# Side-chain swaps in a minibinder against an archaeal DUF2283 protein

The target is a DUF2283 domain-containing protein from Archaea.

Target sequence: MNKFNFDYSEYSDILHIHKDGYVTKGSAEVGDFTLDFDSNEEIVGIEIENASEFFNNLDIDKVSLNEMKGAEFVIDKRNPQCNLIFLKLQLQNSIKKIPIPMPVVA

Starting binder sequence: NKFFDGITEKNGKLILYGGKQEVKVSDIDEAVEFISKNYPDVKELIIDITQSDDFFVKRYAQKVANKLKKILPKLKEVKIITKEDQ

In silico complex, binder last:
């Protein structure tokens, strides 16, 4: 499954990105991020609260988020103490690739 | 609205009943907007999701509660009732 679904709520300022066809069984919250896990403890979704504040530091404003054409992520788990999340956002006229180090939470 | 499929007033409280459909984060906007426009003076809110099997309804119930507490001046208490409470 290489497809992702995404949804941005401009009013609530929440971005949700999910691997299509995967079922969330649990989640963990780290700050404004929520990581969704399937039954195999694989990350299948990411939700970001206050998304415009996070992305504003990367020159991605609310309008760009609301007009976004695509979103996906890849998880690098080679470090057992830290997941490295790579977001790829397909904006109207550009592509942004954002690395996010995320500590592993039990 | 996909977030909830019922609403009643009971004992001076407004009660939302969570729907059974899968919900998305954009459904939060519709629910918050509906409640804030139609019940701006609500003082106590119960979000009853005991009949919902959708994982995201519970998460989004908390987000609806948080947003409503920020924008409704008279809202003092929000309670979320889950299957765990039964």
């Amino acid at each position: 499954m290489n497809k992702f679904n995404f949804d941005y709520s401009e009013y609530s300022d929440i971005l949700h990105i999910h691997k299509d066809g995967y079922v969330t069984k649990g989640s963990a919250e780290v700050g404004d991020f929520t990581l969704d896990f399937d039954s195999n403890e694989e990350i299948v979704g990411i939700e970001i609260e206050n998304a415009s504040e996070f992305f504003n530091n990367l020159d991605i404003d609310k309008v760009s988020l609301n007009e976004m054409k695509g979103a996906e992520f890849v998880i690098d788990k080679r470090n057992p103490q830290c997941n490295l999340i790579f977001l790829k956002l397909q904006l109207q006229n550009s592509i942004k690739k954002i690395p996010i180090p995320m500590p592993v939470v039990a | 609205n996909k977030f909830f499929d019922g609403i009643t007033e009971k004992n001076g409280k407004l009660i939302l009943y969570g729907g059974k459909q899968e919900v998305k984060v954009s459904d939060i906007d519709e629910a918050v907007e509906f409640i804030s426009k139609n019940y701006p003076d609500v003082k106590e809110l119960i979000i009853d999701i005991t009949q919902s099997d959708d994982f995201f309804v519970k998460r989004y119930a908390q987000k609806v509660a948080n947003k409503l507490k920020k924008i409704l001046p008279k809202l003092k208490e929000v309670k979320i009732i889950t299957k765990e409470d039964q």

All structures and binding effects described here are predicted by computation, not measured in the laboratory.

(1) In the R59E, Y60R variant, predicted recognition of the target is far poorer than in the parent, the best design so far and here the starting binder. On the parent's second helix, Arg59 forms salt bridges with target Asp36 and Glu47, while Tyr60 hydrogen-bonds to and rests against the same glutamate. The variant cannot be placed reliably on the target. A glutamate facing these carboxylates is probably repelled, although the paired swaps cannot be judged separately.

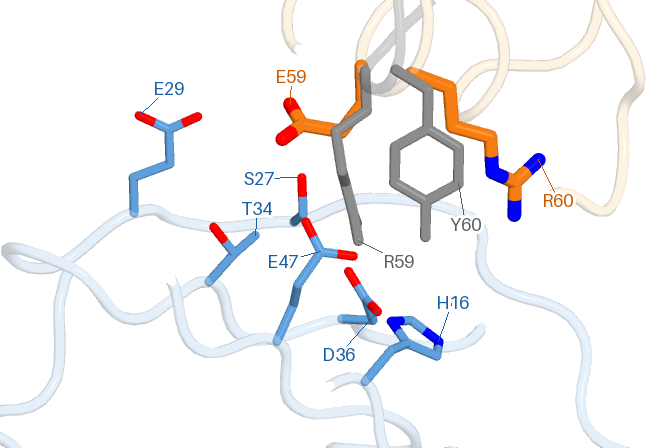
Binder swaps R59E and Y60R near target Asp36 and Glu47, with old side chains in gray, new ones in orange and target residues in blue. Only one of the repeated predictions is pictured each time, with dashes for its possible hydrogen bonds; the discussion ignores those that don't recur across predictions.

(2) Predicted affinity with S26A declines from that of the parent. Binder Ser26, on the first helix, hydrogen-bonds to target Asp7 through both its backbone and its side chain. Alanine keeps the backbone but lacks the hydroxyl, and the variant has no dependable binding mode. The side-chain bond therefore appears to help anchor this helix.

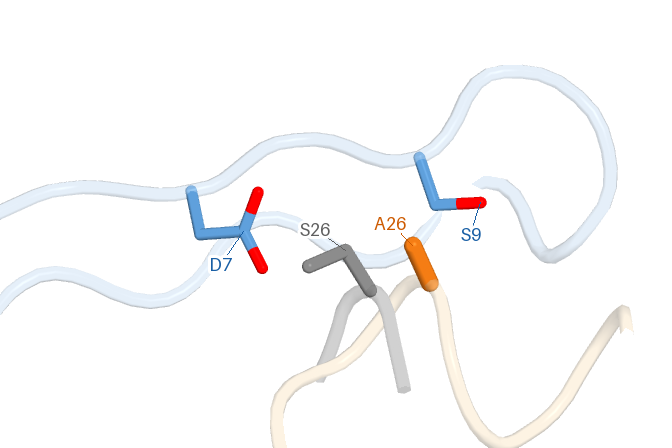
Binder swap S26A beside target Asp7 and Ser9.

(3) Next to the parent, the D29E, F55Y variant is predicted to bind worse. Binder Asp29 hydrogen-bonds to target Ser9 and Ser12 and touches Tyr11, while binder Phe55 lies on the target stretch Thr24, Lys25 and Gly26. The variant's position is uncertain. The longer glutamate may overshoot the serines, or the added hydroxyl on the ring may fit poorly.

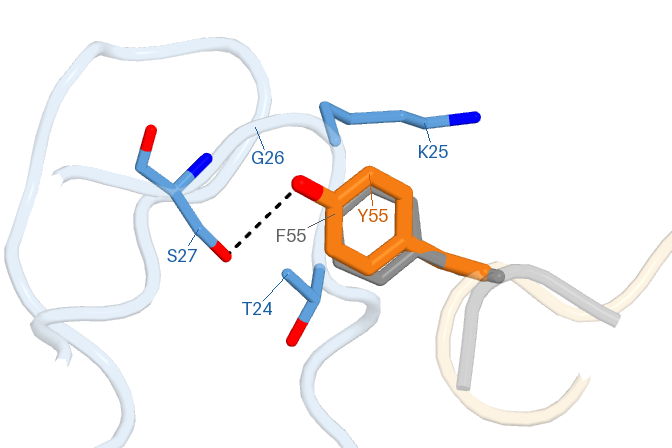
Binder swap F55Y with target Thr24, Lys25, Gly26 and Ser27.

(4) The binder is altered by K63H, and its predicted grip stays about as it was. Binder Lys63, on the second helix, touches target Ile14 and forms salt bridges with Glu47 and Glu49. Histidine keeps the Ile14 contact, leans on Glu49 and hydrogen-bonds to Glu47. Elsewhere, binder Asp29 loses its bonds to target Ser12. A full positive charge thus seems dispensable at position 63. The starting binder remains the parent.

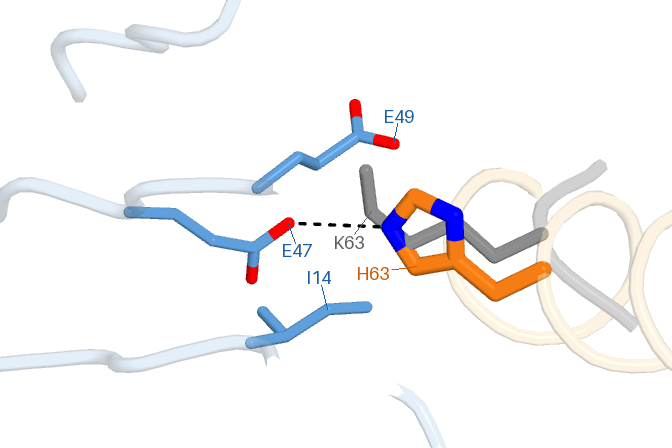
Binder swap K63H among target Ile14, Glu47 and Glu49.

(5) In the S26N, Y60T variant, modelled recognition is far poorer than in the parent. No trustworthy complex emerges. Asparagine at binder position 26 can donate hydrogen bonds, but its longer side chain may not meet target Asp7 as serine does. Threonine at position 60 is probably too short to reproduce the tyrosine's bond to target Glu47. Either change could account for the loss.

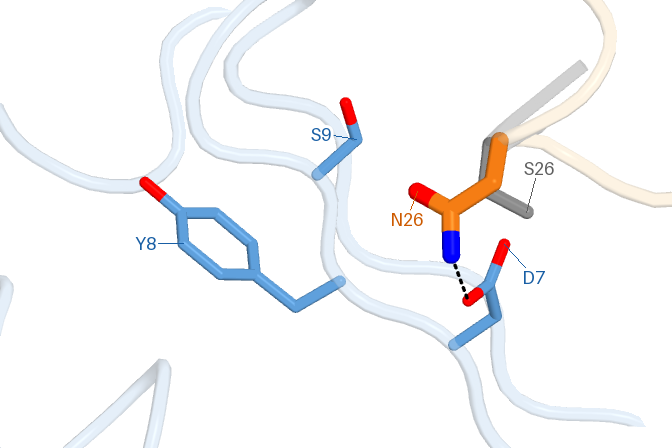
Binder swap S26N next to target Asp7, Tyr8 and Ser9.

(6) With F55W, expected affinity falls below the parent's. The swap replaces the binder's phenyl ring, which covers target Thr24 to Gly26, with a larger indole, and the binding mode becomes uncertain. Together with the tyrosine in variant 3, this suggests that the site does not readily accommodate a larger rigid ring.

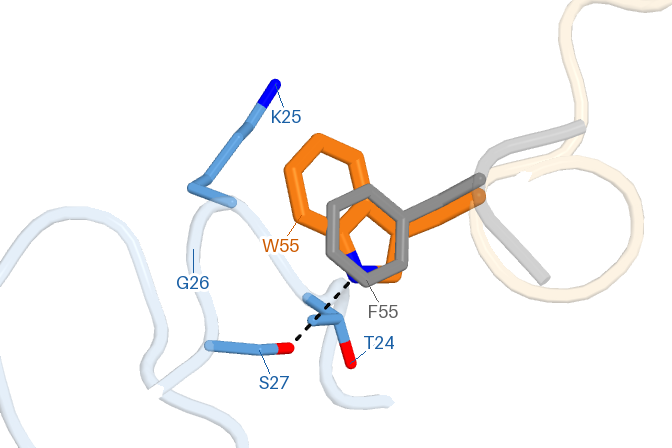
Binder swap F55W facing target residues Thr24 to Ser27.

(7) Compared with the parent, the F55M, K63H variant is predicted to bind better. Binder Met55 still touches target Thr24 and Lys25, gives up Gly26 and adds a backbone-to-backbone hydrogen bond with Thr24. Binder His63 contacts target Ile14 and hydrogen-bonds to Glu47 in place of the lysine's salt bridges.

The interface also shifts elsewhere. Binder Asp53 gains a salt bridge to target Lys25, and binder Lys24 and Ser26 settle against target Asp7. Binder Val32 leaves target Tyr11, binder Phe56 leaves target Thr24, and binder Tyr60 loses its bond to target Glu47. Because K63H alone changes little, the flexible methionine is the likelier source of the gain, though it is not tested alone. This variant becomes the parent.

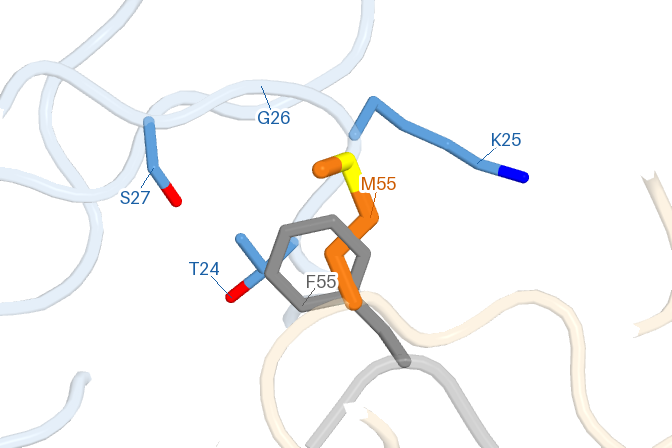
Binder swap F55M beside target Thr24, Lys25, Gly26 and Ser27.

(8) The swap V32L tightens the binder's predicted grip. In the parent, Val32 on the first helix has no lasting contact with the target. Leucine, one carbon longer, reaches target Tyr11, plausibly giving its exposed ring a hydrophobic partner. Binder Val25 and Asp29 now touch target Ser9, and Asp29 trades a hydrogen bond to target Ser12 for one to the Glu10 backbone. Contacts of binder Val25 with target His16 and binder Ser26 with target Asp7 loosen. Leu32 is carried forward with Met55 and His63.

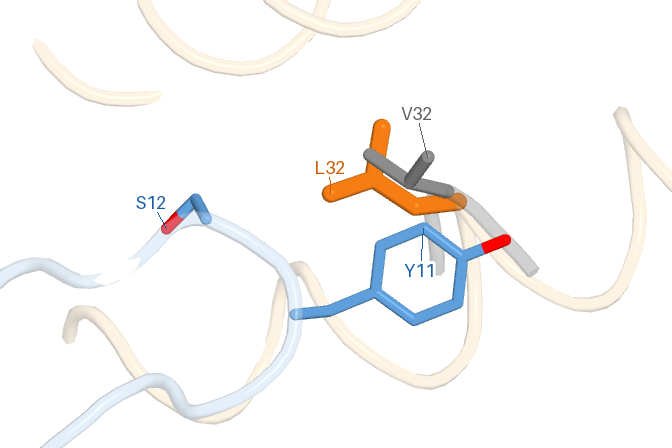
Binder swap V32L near target Tyr11 and Ser12.

(9) In the Y60R, H63R variant, computed recognition is poorer than in the parent. Binder Tyr60 only grazes target His16 and Glu47, whereas Arg60 hydrogen-bonds to the first and forms a salt bridge with the second. Binder Arg63 keeps the histidine's contacts with target Ile14 and Glu49, bonds to Thr34 and pairs with both Glu47 and Glu49. Binder Asp29 loses its bond to the target Glu10 backbone. The richer contacts do not explain the decline, though crowding more arginines beside binder Arg59 may carry a cost.

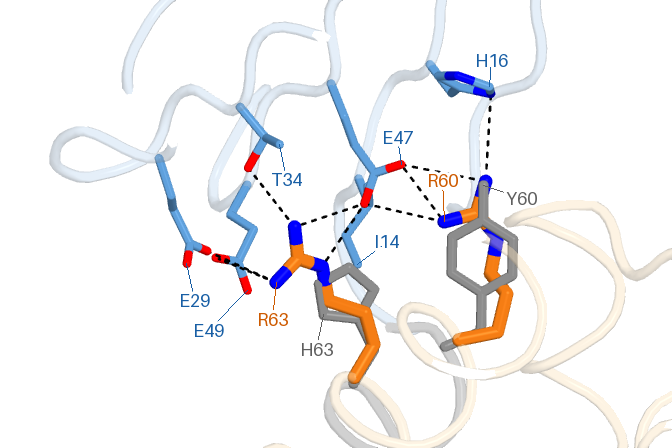
Binder swaps Y60R and H63R with target Ile14, His16, Thr34, Glu47 and Glu49.

(10) Predicted affinity with Q21N shows no real departure from the parent's. Binder position 21 lies in a loop, and neither glutamine nor the shorter asparagine makes a persistent contact with the target. The result fits a conservative change away from the interface, and the swap is not kept at this step.

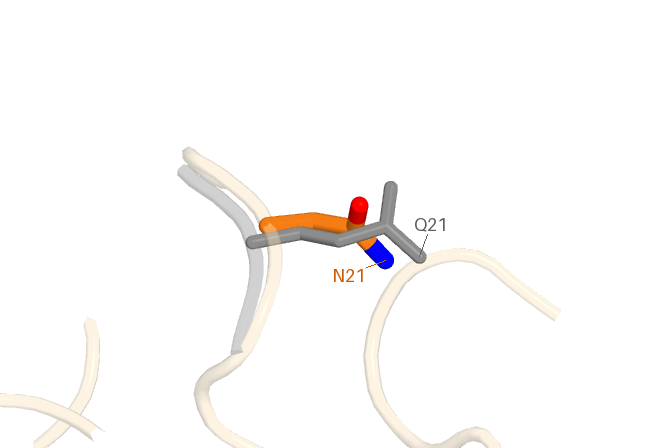
Binder swap Q21N, with no target residue near enough to be drawn.

(11) Next to the parent, the K67E variant is expected to bind far worse. Binder Lys67, on the second helix, lies against target Tyr11 and hydrogen-bonds to its backbone. With glutamate, the binder has no reliable placement. A carboxylate cannot donate that bond, and it brings negative charge toward an already acidic target surface, both plausible reasons for the loss.

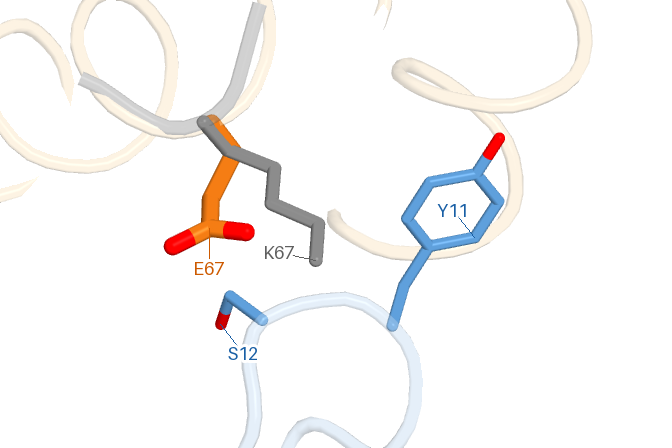
Binder swap K67E next to target Tyr11 and Ser12.

(12) The binder is altered by R59K, and its modelled grip is greatly loosened. In the parent, Arg59 hydrogen-bonds to target Ser27 and bridges Asp36 and Glu47. Lysine preserves the charge, yet no convincing complex forms. Charge alone is apparently insufficient: arginine's broad, flat guanidinium group can bond in several directions at once, which the shorter lysine and its compact amine probably cannot match.

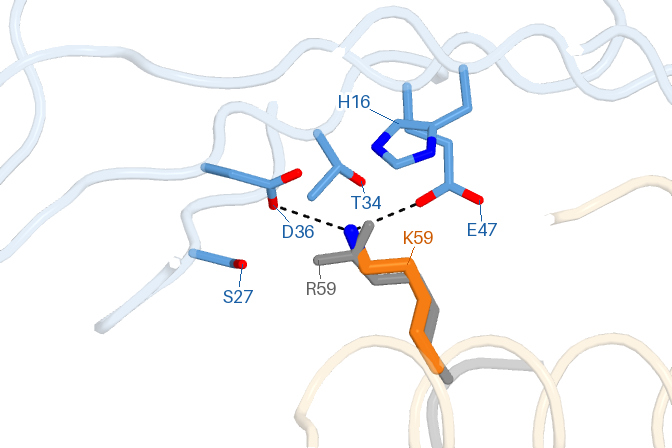
Binder swap R59K among target Ser27, Asp36 and Glu47.

(13) In the V25A, R59Q variant, predicted recognition is far poorer than in the parent. Binder Val25, on the first helix, makes a backbone hydrogen bond to target Asp7 and nestles against Asp7, Ser9 and Ile14. Alanine would fill less of that space, and neutral glutamine at position 59 cannot form the arginine's salt bridges. The variant's position is unresolved. Since R59K alone is so costly, the result says little about Val25 itself.

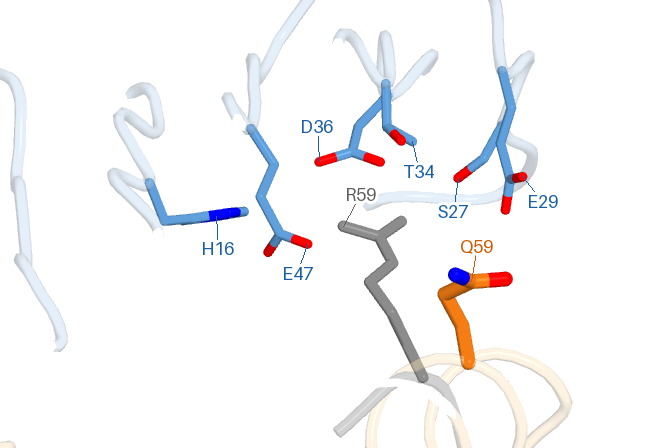
Binder swap R59Q near target Ser27, Asp36 and Glu47.

(14) With M55D and R59N, computed affinity drops far below the parent's, and the binding mode is again uncertain. Aspartate puts a short, charged group where binder Met55 rests on target Thr24 and Gly26. Asparagine has neither the reach nor the charge of binder Arg59 toward target Asp36 and Glu47. Losing the arginine may be enough to explain the outcome.

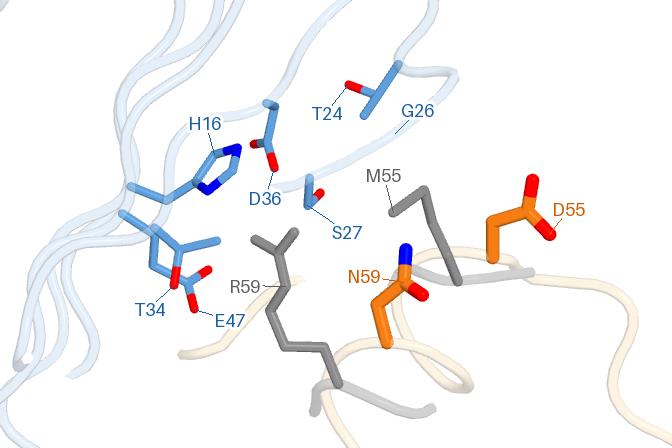
Binder swaps M55D and R59N with target Thr24, Gly26, Asp36 and Glu47.

(15) Relative to the parent, the S26Q, L32V variant is predicted to bind far worse. It cannot be located on the target with confidence. Returning to valine at binder position 32 undoes the swap that reaches target Tyr11, while glutamine at position 26 is probably too long to copy serine's close bond to target Asp7. The share of each swap is unknown.

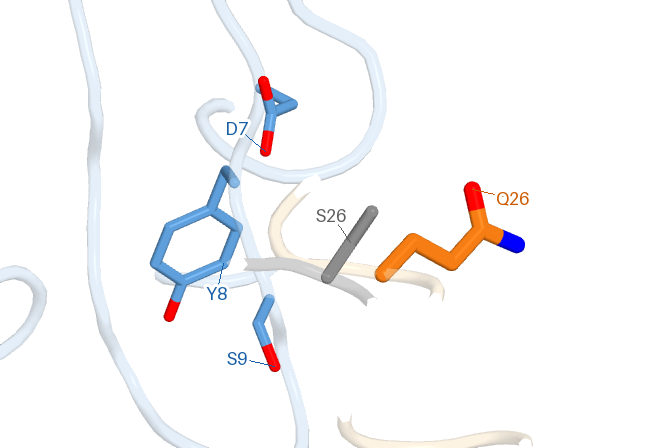
Binder swap S26Q beside target Asp7, Tyr8 and Ser9.

(16) The swap R59P greatly weakens the binder's predicted grip, leaving no well-defined complex. Proline offers nothing to replace the arginine's bonds with target Ser27, Asp36 and Glu47. It also lacks a backbone amide hydrogen and may distort the second helix. Every replacement tried at this position fares much worse, which points to the loss of arginine as the common cause.

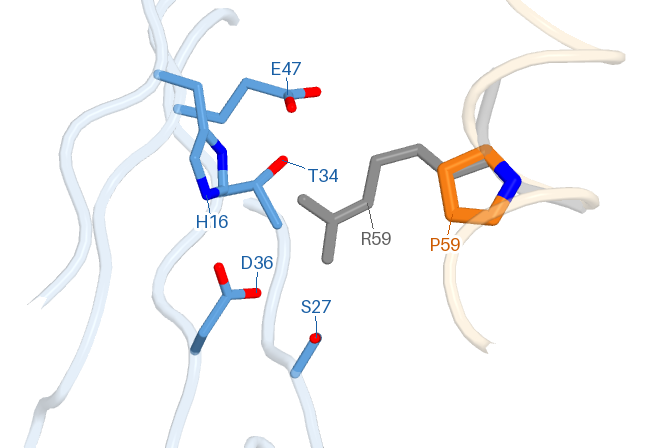
Binder swap R59P facing target Ser27, Asp36 and Glu47.

(17) In the Q21N, K74N variant, predicted recognition is improved over the parent. Both binder positions lie in loops and have no stable target contact before or after the swaps. The only change noted at the interface is that binder Met55 no longer touches target Gly26, so the contacts do not explain the gain. As Q21N alone makes little difference, K74N or the combination may act indirectly. Both swaps are carried forward.

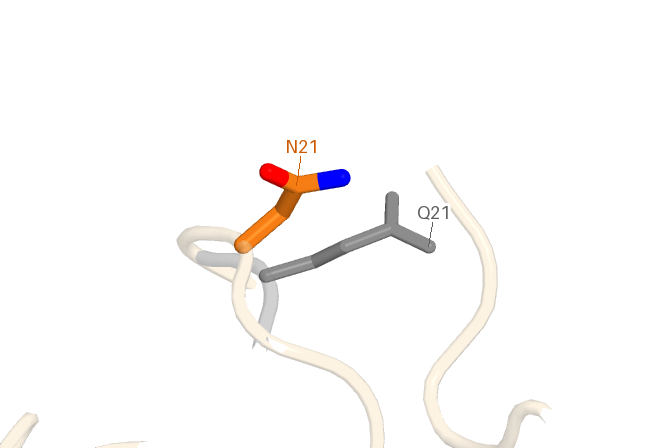
Binder swap Q21N, shown without target residues because none lies close by.

(18) With L32T and K67I, expected affinity declines sharply from the parent's. Binder Thr32 and Ile67 both keep contact with target Tyr11, and Ile67 also touches Ser12. Binder Met55 regains target Gly26, while binder Lys24 leaves target Asp7. These modest shifts do not account for so large a loss. Threonine is smaller and more polar than leucine, and isoleucine removes a positive charge facing an acidic target, so either may contribute.

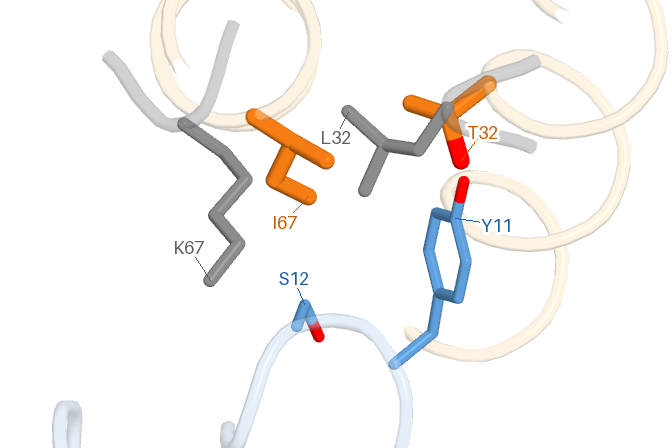
Binder swaps L32T and K67I around target Tyr11 and Ser12.

The best design overall is variant 17, which carries Q21N, V32L, F55M, K63H and K74N. It is predicted to bind far better than the starting binder, and its interface is modelled with confidence.

Final binder sequence: NKFFDGITEKNGKLILYGGKNEVKVSDIDEALEFISKNYPDVKELIIDITQSDDMFVKRYAQHVANKLKKILPNLKEVKIITKEDQ

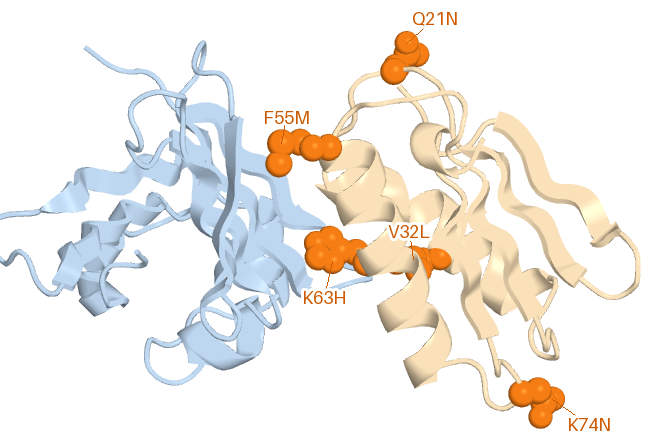
The final complex, with the target in pale blue, the binder in pale orange and side chains that differ from the start as orange spheres.

The predictions favor a binder that lays two helices across the target's strands and neighboring loops. On the first helix, they favor a small hydroxyl side chain, Ser26, at target Asp7. Binder Val25 also bonds to that aspartate through its backbone and touches target Ser9 and Ile14, while binder Asp29 bonds to target Ser9 and the Glu10 backbone. Both are changed only in paired swaps, so their requirements are less certain. Position 32 does best with a hydrophobic side chain long enough to reach target Tyr11, as leucine is.

On the second helix, the clearest preference is for Arg59, which links target Ser27, Asp36 and Glu47 and for which even lysine is a poor substitute. A flexible, nonpolar Met55 appears to suit target Thr24, and lysine is favored at position 67 against target Tyr11. Binder Phe56 covers target His16, Thr24 and Asp36, and binder Tyr60 bonds to target Glu47, though neither is tested alone. Position 63 accepts histidine or lysine beside target Ile14, Glu47 and Glu49.

The predictions disfavor replacing Arg59 or Ser26, enlarging the ring at position 55, placing an acid at position 67, and introducing arginines at positions 60 and 63 together. Extra salt bridges to this acidic target do not by themselves improve predicted binding.